# Editing a minibinder against a RelE/ParE family toxin

The surface this binder covers is a largely helical face, rich in acidic side chains, with exposed hydrophobic groups among them and strand residues along one side. It belongs to the target, a type II toxin-antitoxin system RelE/ParE family toxin from Micrococcales.

Target sequence: MSALSWREHPAAREEYLDALAWYDDQEAGLGDRLGDDLDNGVDFIREWPDSAPLYRGRQRIPRLRRKGTDVFPYGIIYFVRDDEVIVVAYAHERRRPGYWRKRLKDL

The binder is a 71-residue minibinder with two helices.

Starting design: MKTELEIVEEALQKARQKFRIIKRFKNRLLTFGDPSSPEIIEDVAKAEAKLKKYQAEIKKLEAMKKKLEEQ

Backbone model:
Amino acid sequence: MSALSWREHPAAREEYLDALAWYDDQEAGLGDRLGDDLDNGVDFIREWPDSAPLYRGRQRIPRLRRKGTDVFPYGIIYFVRDDEVIVVAYAHERRRPGYWRKRLKDL
Amino acid sequence: MKTELEIVEEALQKARQKFRIIKRFKNRLLTFGDPSSPEIIEDVAKAEAKLKKYQAEIKKLEAMKKKLEEQ
């Protein structure tokens, strides 16, 4: 079984890093727990890239999907191109839906 | 008013946090990324440079803390 390679938009990278720091500032260790939750989601997506639901607001190109995290209130917004998982956002559930849409221009 | 020791301890805590987060980021690149990608290779090198910088800062702060505790 081979998992797909991964990359992410630079703004998604910043979201990940900022979120880990913020949660760790609230309680030591929470940053690592969020990181584990997000990384487990990425591993699942890399193994089963077509299993997560299509993102509402339906963009046919690219075909966007959303994988929710298990513990924290996040969704991983991604698509697949050339056998590569491309993460658009690590979206907190309280963020405005689709706030990341402009990032698609860079991908 | 914060003491000199308290200032050093806070700086040390912050530097250790930065080190851990960057270490996690580097490990993500190595685990999930395409190892032949020039972008991944460059990002790993940048992360390694930052880890060395924070490691050196942590060692300096630990030495300062030890010296202040001996007073």

All structures and binding changes here come from computation, and none has been measured. Each mutant carries one edit and is compared with the parent, the best design so far. An edit is carried forward only when its mutant becomes the new parent.

## Thr31 to Glu

Does Thr31 to Glu leave the binder holding the target better or worse than the parent?

Result: Neither; predicted binding looks about equal. Binder Thr31, in the first helix, only grazes target Arg46. The glutamate sits near the like charge of target Asp43, while binder Ile21 gains contact with target Leu17. Any repulsion seems to be mild or offset.

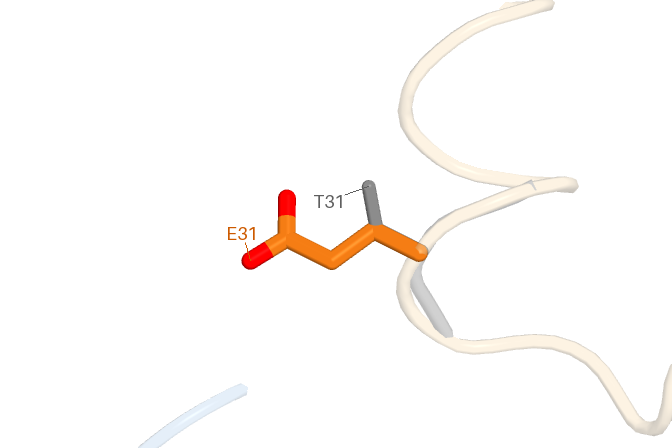
Thr31 to Glu, with the old side chain gray and the new one orange; target residues, blue in close-ups, are too distant to be drawn here. Each close-up shows one of several predicted models, with close polar atoms joined by dashes; only those that persist from model to model count as bonds in the text.

## Phe32 to Leu

Could Phe32 to Leu strengthen the binder's grip on the target?

Result: No, it is predicted to weaken binding greatly. Phe32, in the binder's first helix, rests against target Trp6, Asp39, Val42, Asp43 and Arg46, and its backbone hydrogen-bonds to that of Trp6. Leucine keeps only the packing with Trp6 and Arg46, and binder Arg28 loses a hydrogen bond to target Tyr16. A smaller hydrophobic group apparently cannot replace the broad ring.

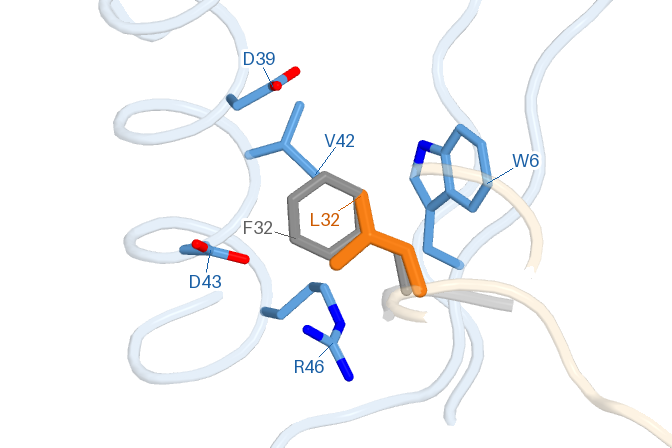
Phe32 to Leu, with target Trp6, Asp39, Val42, Asp43 and Arg46.

## Asp43 to Tyr

Were the binder to carry Asp43 to Tyr, how would it fare against the target?

Result: It is expected to fare far worse than the parent. The binder's Asp43, in the second helix, forms a salt bridge with target Arg13. Tyrosine hardly touches that arginine. The likely cost is the lost charge pairing, though the ring's bulk may also matter.

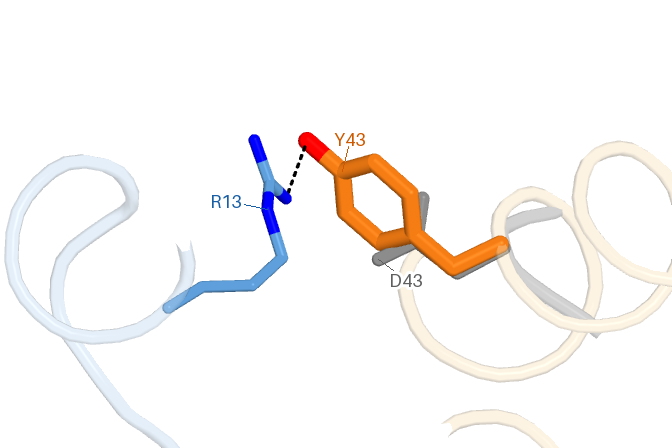
Binder Asp43 to Tyr, beside target Arg13.

## Gln13 to Arg

Does the Gln13 to Arg mutant bind the target more tightly than the parent does?

Result: Yes, more tightly, by prediction. Binder Gln13, in the first helix, has no lasting contact with the target, whereas arginine forms a salt bridge with target Asp25. Extra positive charge plausibly suits this acidic stretch. This mutant becomes the parent.

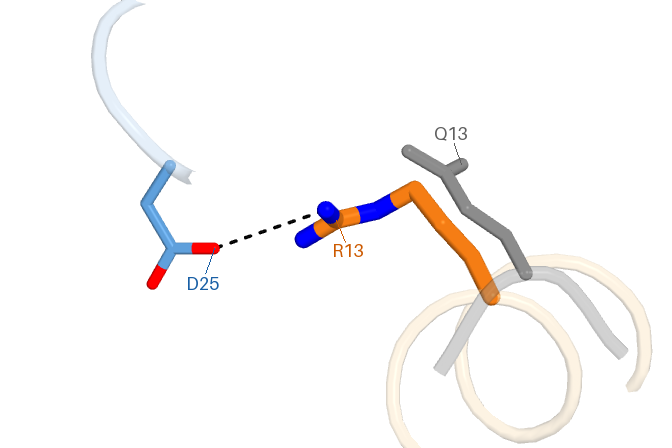
Binder Gln13 to Arg, beside target Asp25.

## Glu70 to Gly

Is Glu70 to Gly an edit that raises affinity?

Result: No, computed affinity is about unchanged. Position 70 lies at the far end of the binder's second helix, where neither residue engages the target. Glycine tends to loosen helices, but that probably matters little so near the end of the chain.

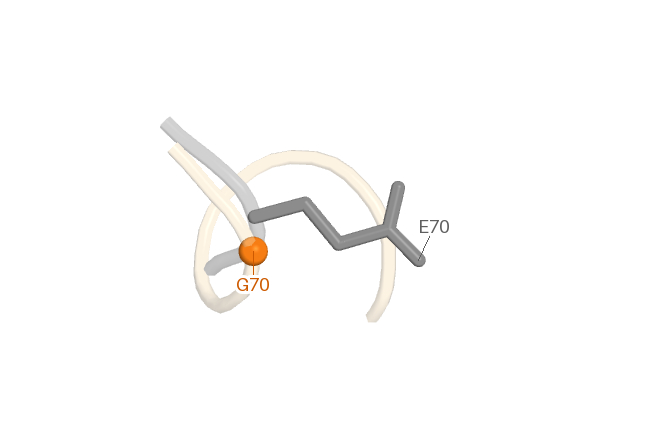
Glu70 to Gly, with no target residue near enough to draw.

## Phe25 to Tyr

Does Phe25 to Tyr make for better or worse binding than the parent's?

Result: Better, as modelled. Phe25, in the binder's first helix, lies against target Arg13 and Leu17. Tyrosine preserves both contacts and adds a hydrogen bond to target Glu8. The gain probably comes from giving that carboxylate a hydroxyl partner while keeping the ring. This mutant becomes the parent, now carrying Arg13 and Tyr25.

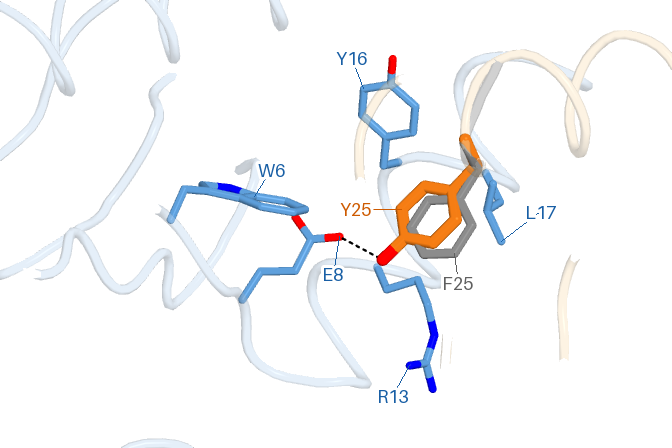
Phe25 to Tyr, with target Trp6, Glu8, Arg13, Tyr16 and Leu17.

## Phe32 to Glu

Could Phe32 to Glu boost binding to the target?

Result: No, predicted binding falls sharply. Glutamate forms a salt bridge with target Arg46 but lies near the negative target Asp43, and it gives up the ring's packing and the backbone bond to target Trp6. Binder Arg28 also loses its hydrogen bond to target Tyr90. New contacts elsewhere, including a salt bridge from binder Lys18 to target Asp18, evidently do not compensate.

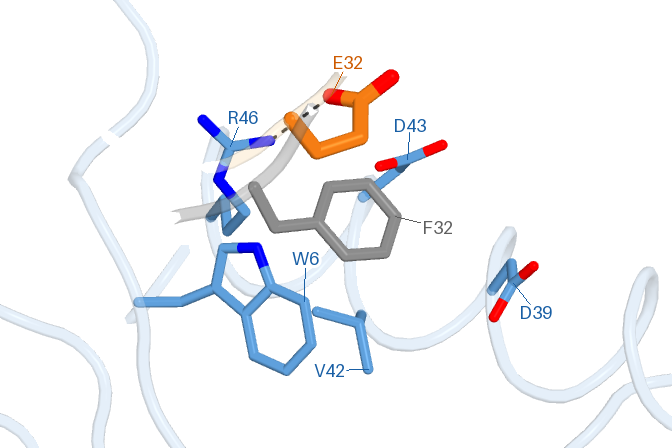
Phe32 to Glu, with target Trp6, Asp39, Val42, Asp43 and Arg46.

## Glu39 to Lys

With Glu39 to Lys, how would the binder compare with the parent?

Result: It is predicted to be on a par. Binder Glu39, in the second helix, pairs with target Arg7, while lysine finds no stable partner. Since even reversing the charge is tolerated, this salt bridge appears to contribute little.

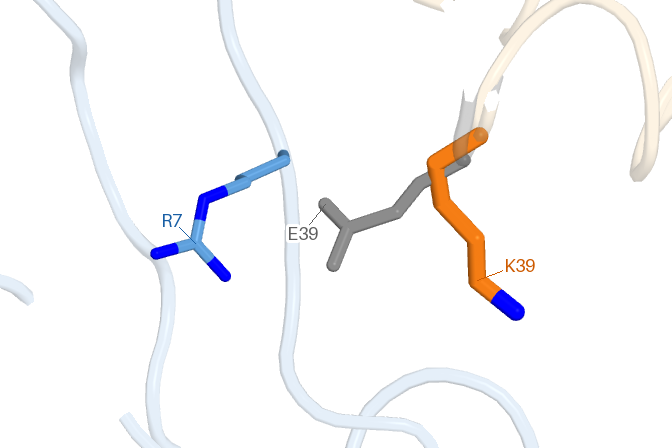
Glu39 to Lys, beside target Arg7.

## Arg20 to Glu

Does the Arg20 to Glu mutant hold the target more tightly than the parent does?

Result: No, about as tightly, in the prediction. Arg20, in the binder's first helix, forms salt bridges with target Asp24 and Asp32, and glutamate loses both. The contacts do not explain why this costs so little, although exposed charge pairs often gain little over contact with water.

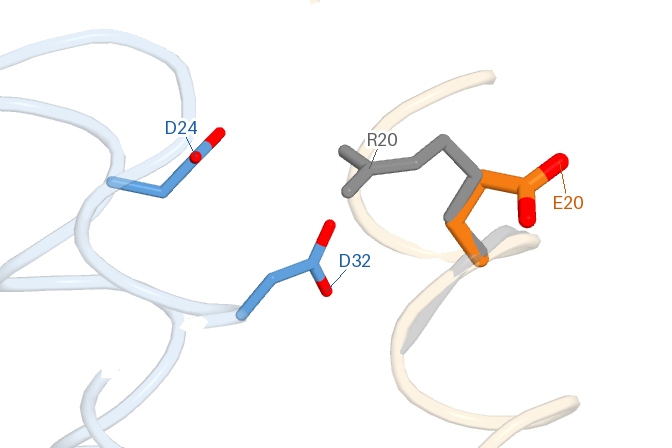
Arg20 to Glu, with target Asp24 and Asp32.

## Ile40 to Lys

Does Ile40 to Lys bring a gain in affinity?

Result: No, it greatly reduces computed affinity. Ile40, in the binder's second helix, merely brushes target Trp6, and lysine makes no persistent target contact. So small a contact does not account for the drop. One possibility is that isoleucine supports the binder's own hydrophobic packing, where a charge would be disruptive.

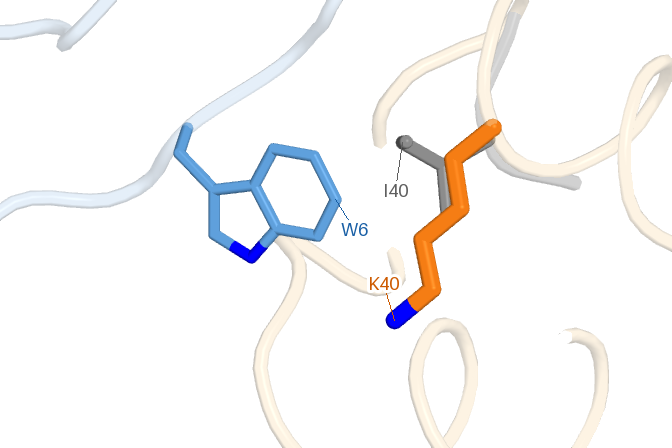
Ile40 to Lys, beside target Trp6.

## Glu39 to Pro

Is binding better or worse than the parent's after Glu39 to Pro?

Result: Neither; modelled binding is much the same. The salt bridge to target Arg7 disappears again, while binder Tyr25 settles against target Glu8 and binder Ile40 against target Trp6. Proline may be tolerated because the position comes early in the second helix, where its missing backbone hydrogen matters least.

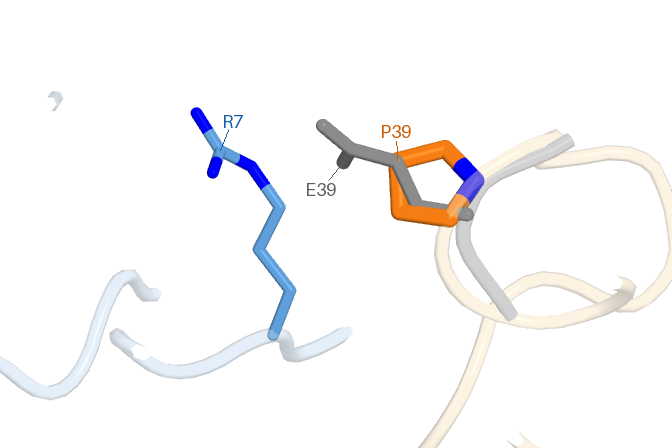
Glu39 to Pro, beside target Arg7.

## Phe32 to Pro

Could Phe32 to Pro tighten the binder's hold on the target?

Result: No, the hold is predicted to be far weaker. Proline retains just a glancing contact with target Arg46, without the ring's packing or the backbone bond to target Trp6. The losses spread along the helix: binder Leu29 leaves target Trp6, and binder Lys14 loses its bridge to target Asp25. Proline lacks both an aromatic face and a backbone hydrogen bond donor, and either lack could contribute.

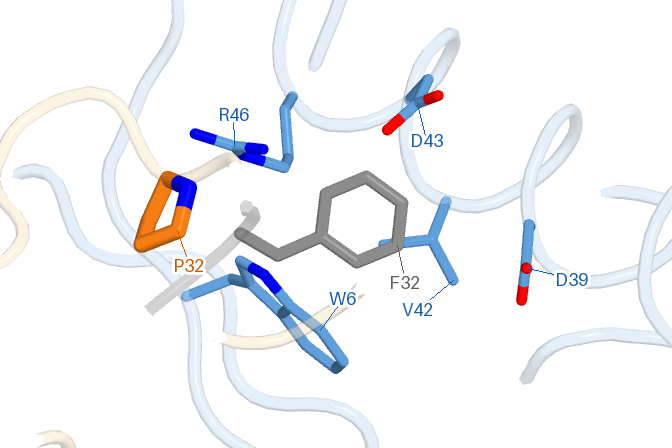
Phe32 to Pro, with target Trp6, Asp39, Val42, Asp43 and Arg46.

## Lys23 to Leu

Were the binder to carry Lys23 to Leu, how would it do relative to the parent?

Result: It is expected to do about as well. Although position 23 is in the binder's first helix, neither lysine nor leucine makes a sustained target contact there. Both suit a helix, which may be all this position requires.

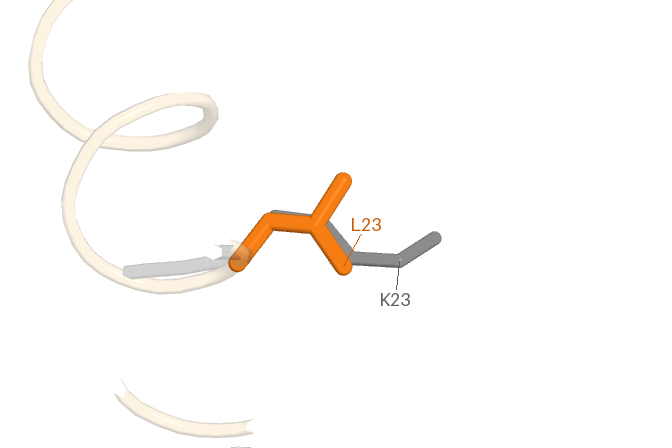
Lys23 to Leu, with no target residue near enough to draw.

## Arg28 to Ser

Does the Arg28 to Ser mutant bind more tightly than the parent?

Result: No, it is predicted to bind less tightly. Arg28, in the binder's first helix, lies along target Trp6, Tyr16 and Asp39, forms salt bridges with target Glu8 and Asp39, and hydrogen-bonds to target Tyr90. Serine keeps only faint contact with Trp6, Tyr16 and Asp39. It is uncharged and seems too short to fill the site.

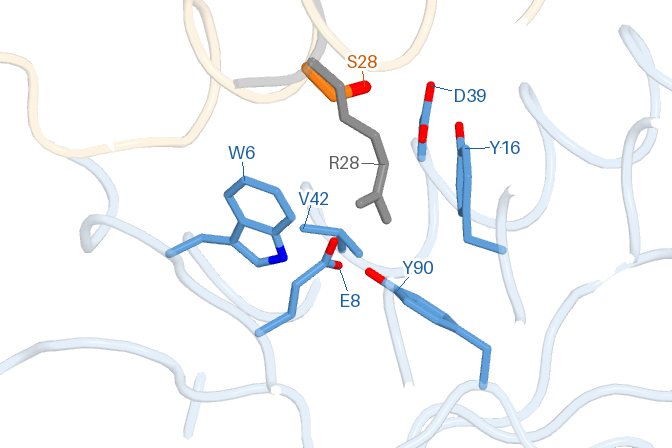
Arg28 to Ser, with target Trp6, Glu8, Tyr16, Asp39, Val42 and Tyr90.

## Arg28 to Phe

Is Arg28 to Phe an affinity-raising edit?

Result: No, predicted affinity drops steeply. The ring fits against target Trp6, Tyr16, Asp39 and Val42, but both salt bridges and the bond to target Tyr90 are gone. Despite some new contacts from binder Tyr25 and Ile40, binder Phe32 loses its backbone bond to target Trp6. Uncharged bulk probably leaves the acidic groups unpaired and disturbs the neighboring fit.

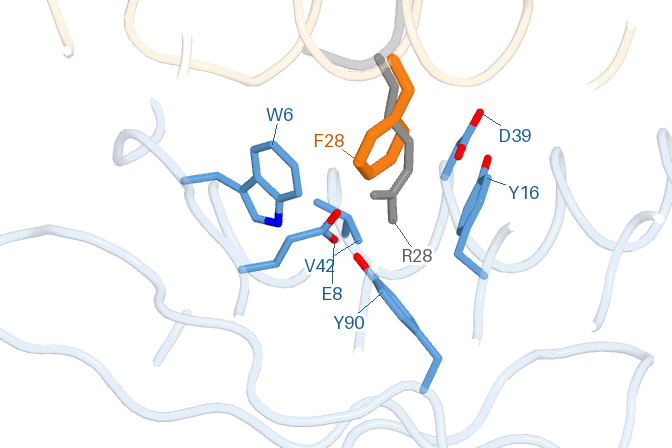
Arg28 to Phe, with target Trp6, Glu8, Tyr16, Asp39, Val42 and Tyr90.

## Arg28 to Lys

Does Arg28 to Lys leave the binder better or worse at binding than the parent?

Result: Better, according to the prediction. Lysine reproduces arginine's packing, its bridges to target Glu8 and Asp39, and its bond to target Tyr90. Binder Tyr25 also gains packing against target Trp6 and Glu8. The slimmer charged tip may leave the tyrosine more room. This mutant becomes the parent, adding Lys28 to Arg13 and Tyr25.

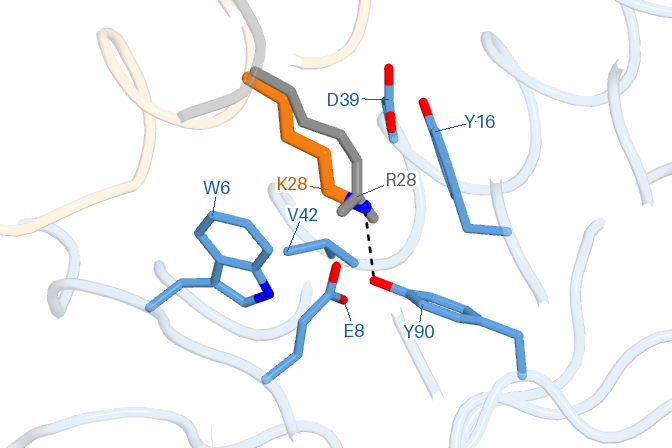
Arg28 to Lys, with target Trp6, Glu8, Tyr16, Asp39, Val42 and Tyr90.

## Gln55 to Gly

Could Gln55 to Gly improve binding to the target?

Result: No, binding is expected to stay level. Neither residue keeps in contact with the target from this position in the binder's second helix. Any cost of glycine to helix stability does not show in the outcome.

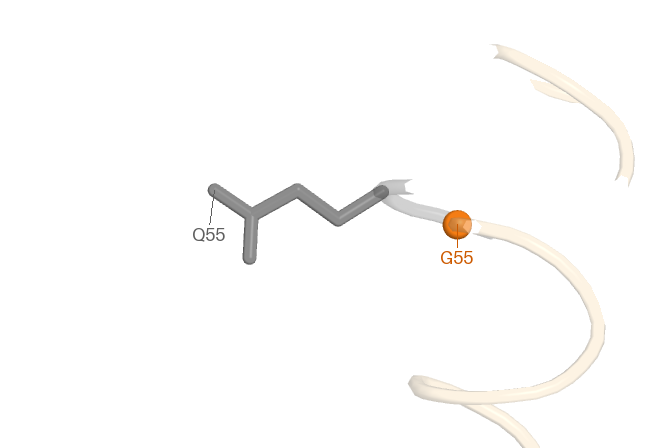
Gln55 to Gly, with no target residue near enough to draw.

## Arg13 to Lys

How would a binder carrying Arg13 to Lys fare beside the parent?

Result: About equally, as computed. Binder Arg13 bridges to target Asp25, whereas lysine has no steady partner, and binder Gln17 loses its packing against target Asp24. The earlier gain over glutamine may therefore owe more to positive charge near an acidic patch than to one particular salt bridge. The parent keeps Arg13.

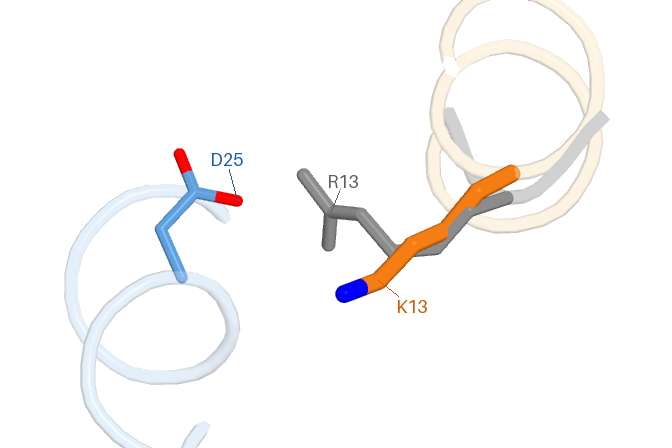
Binder Arg13 to Lys, beside target Asp25.

## The final design and what the target wants

The best design combines Gln13 to Arg, Phe25 to Tyr and Arg28 to Lys. It is predicted to bind far better than the starting design, and its interface is modelled with confidence.

Final design: MKTELEIVEEALRKARQKFRIIKRYKNKLLTFGDPSSPEIIEDVAKAEAKLKKYQAEIKKLEAMKKKLEEQ

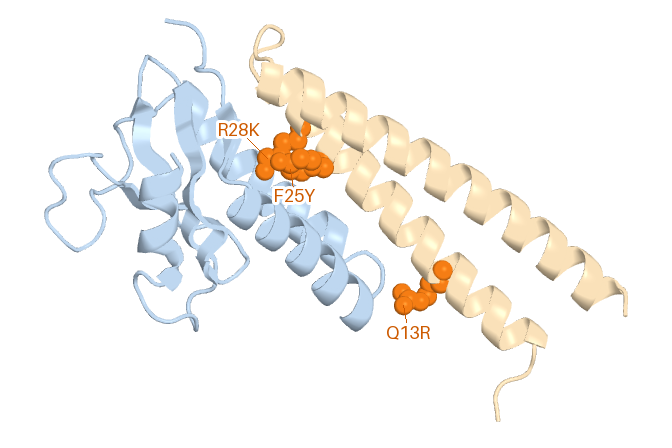
The whole final complex, with the target pale blue, the binder pale orange and the side chains that differ from the start as orange spheres.

The predictions favor an interface carried mainly by the binder's first helix. At position 32 they favor phenylalanine, spread across target Trp6, Val42 and their neighbors with its backbone bond intact. Position 28 does best with a long, positive side chain reaching target Glu8 and Asp39, lysine ahead of arginine. Position 25 benefits from tyrosine, which both packs and bonds to target Glu8, and position 13 from a positive charge near target Asp25. Binder Gln17, Ile21 and Arg24 also make extensive contacts, but no mutant tests them.

On the second helix, the predictions favor keeping binder Asp43 opposite target Arg13, and isoleucine at position 40. They argue against leucine, glutamate or proline at 32, serine or phenylalanine at 28, lysine at 40 and tyrosine at 43. The edits tried at binder positions 20, 23, 31, 39, 55 and 70 make little difference, even where they break a salt bridge, so a modelled contact alone does not show how much a residue matters.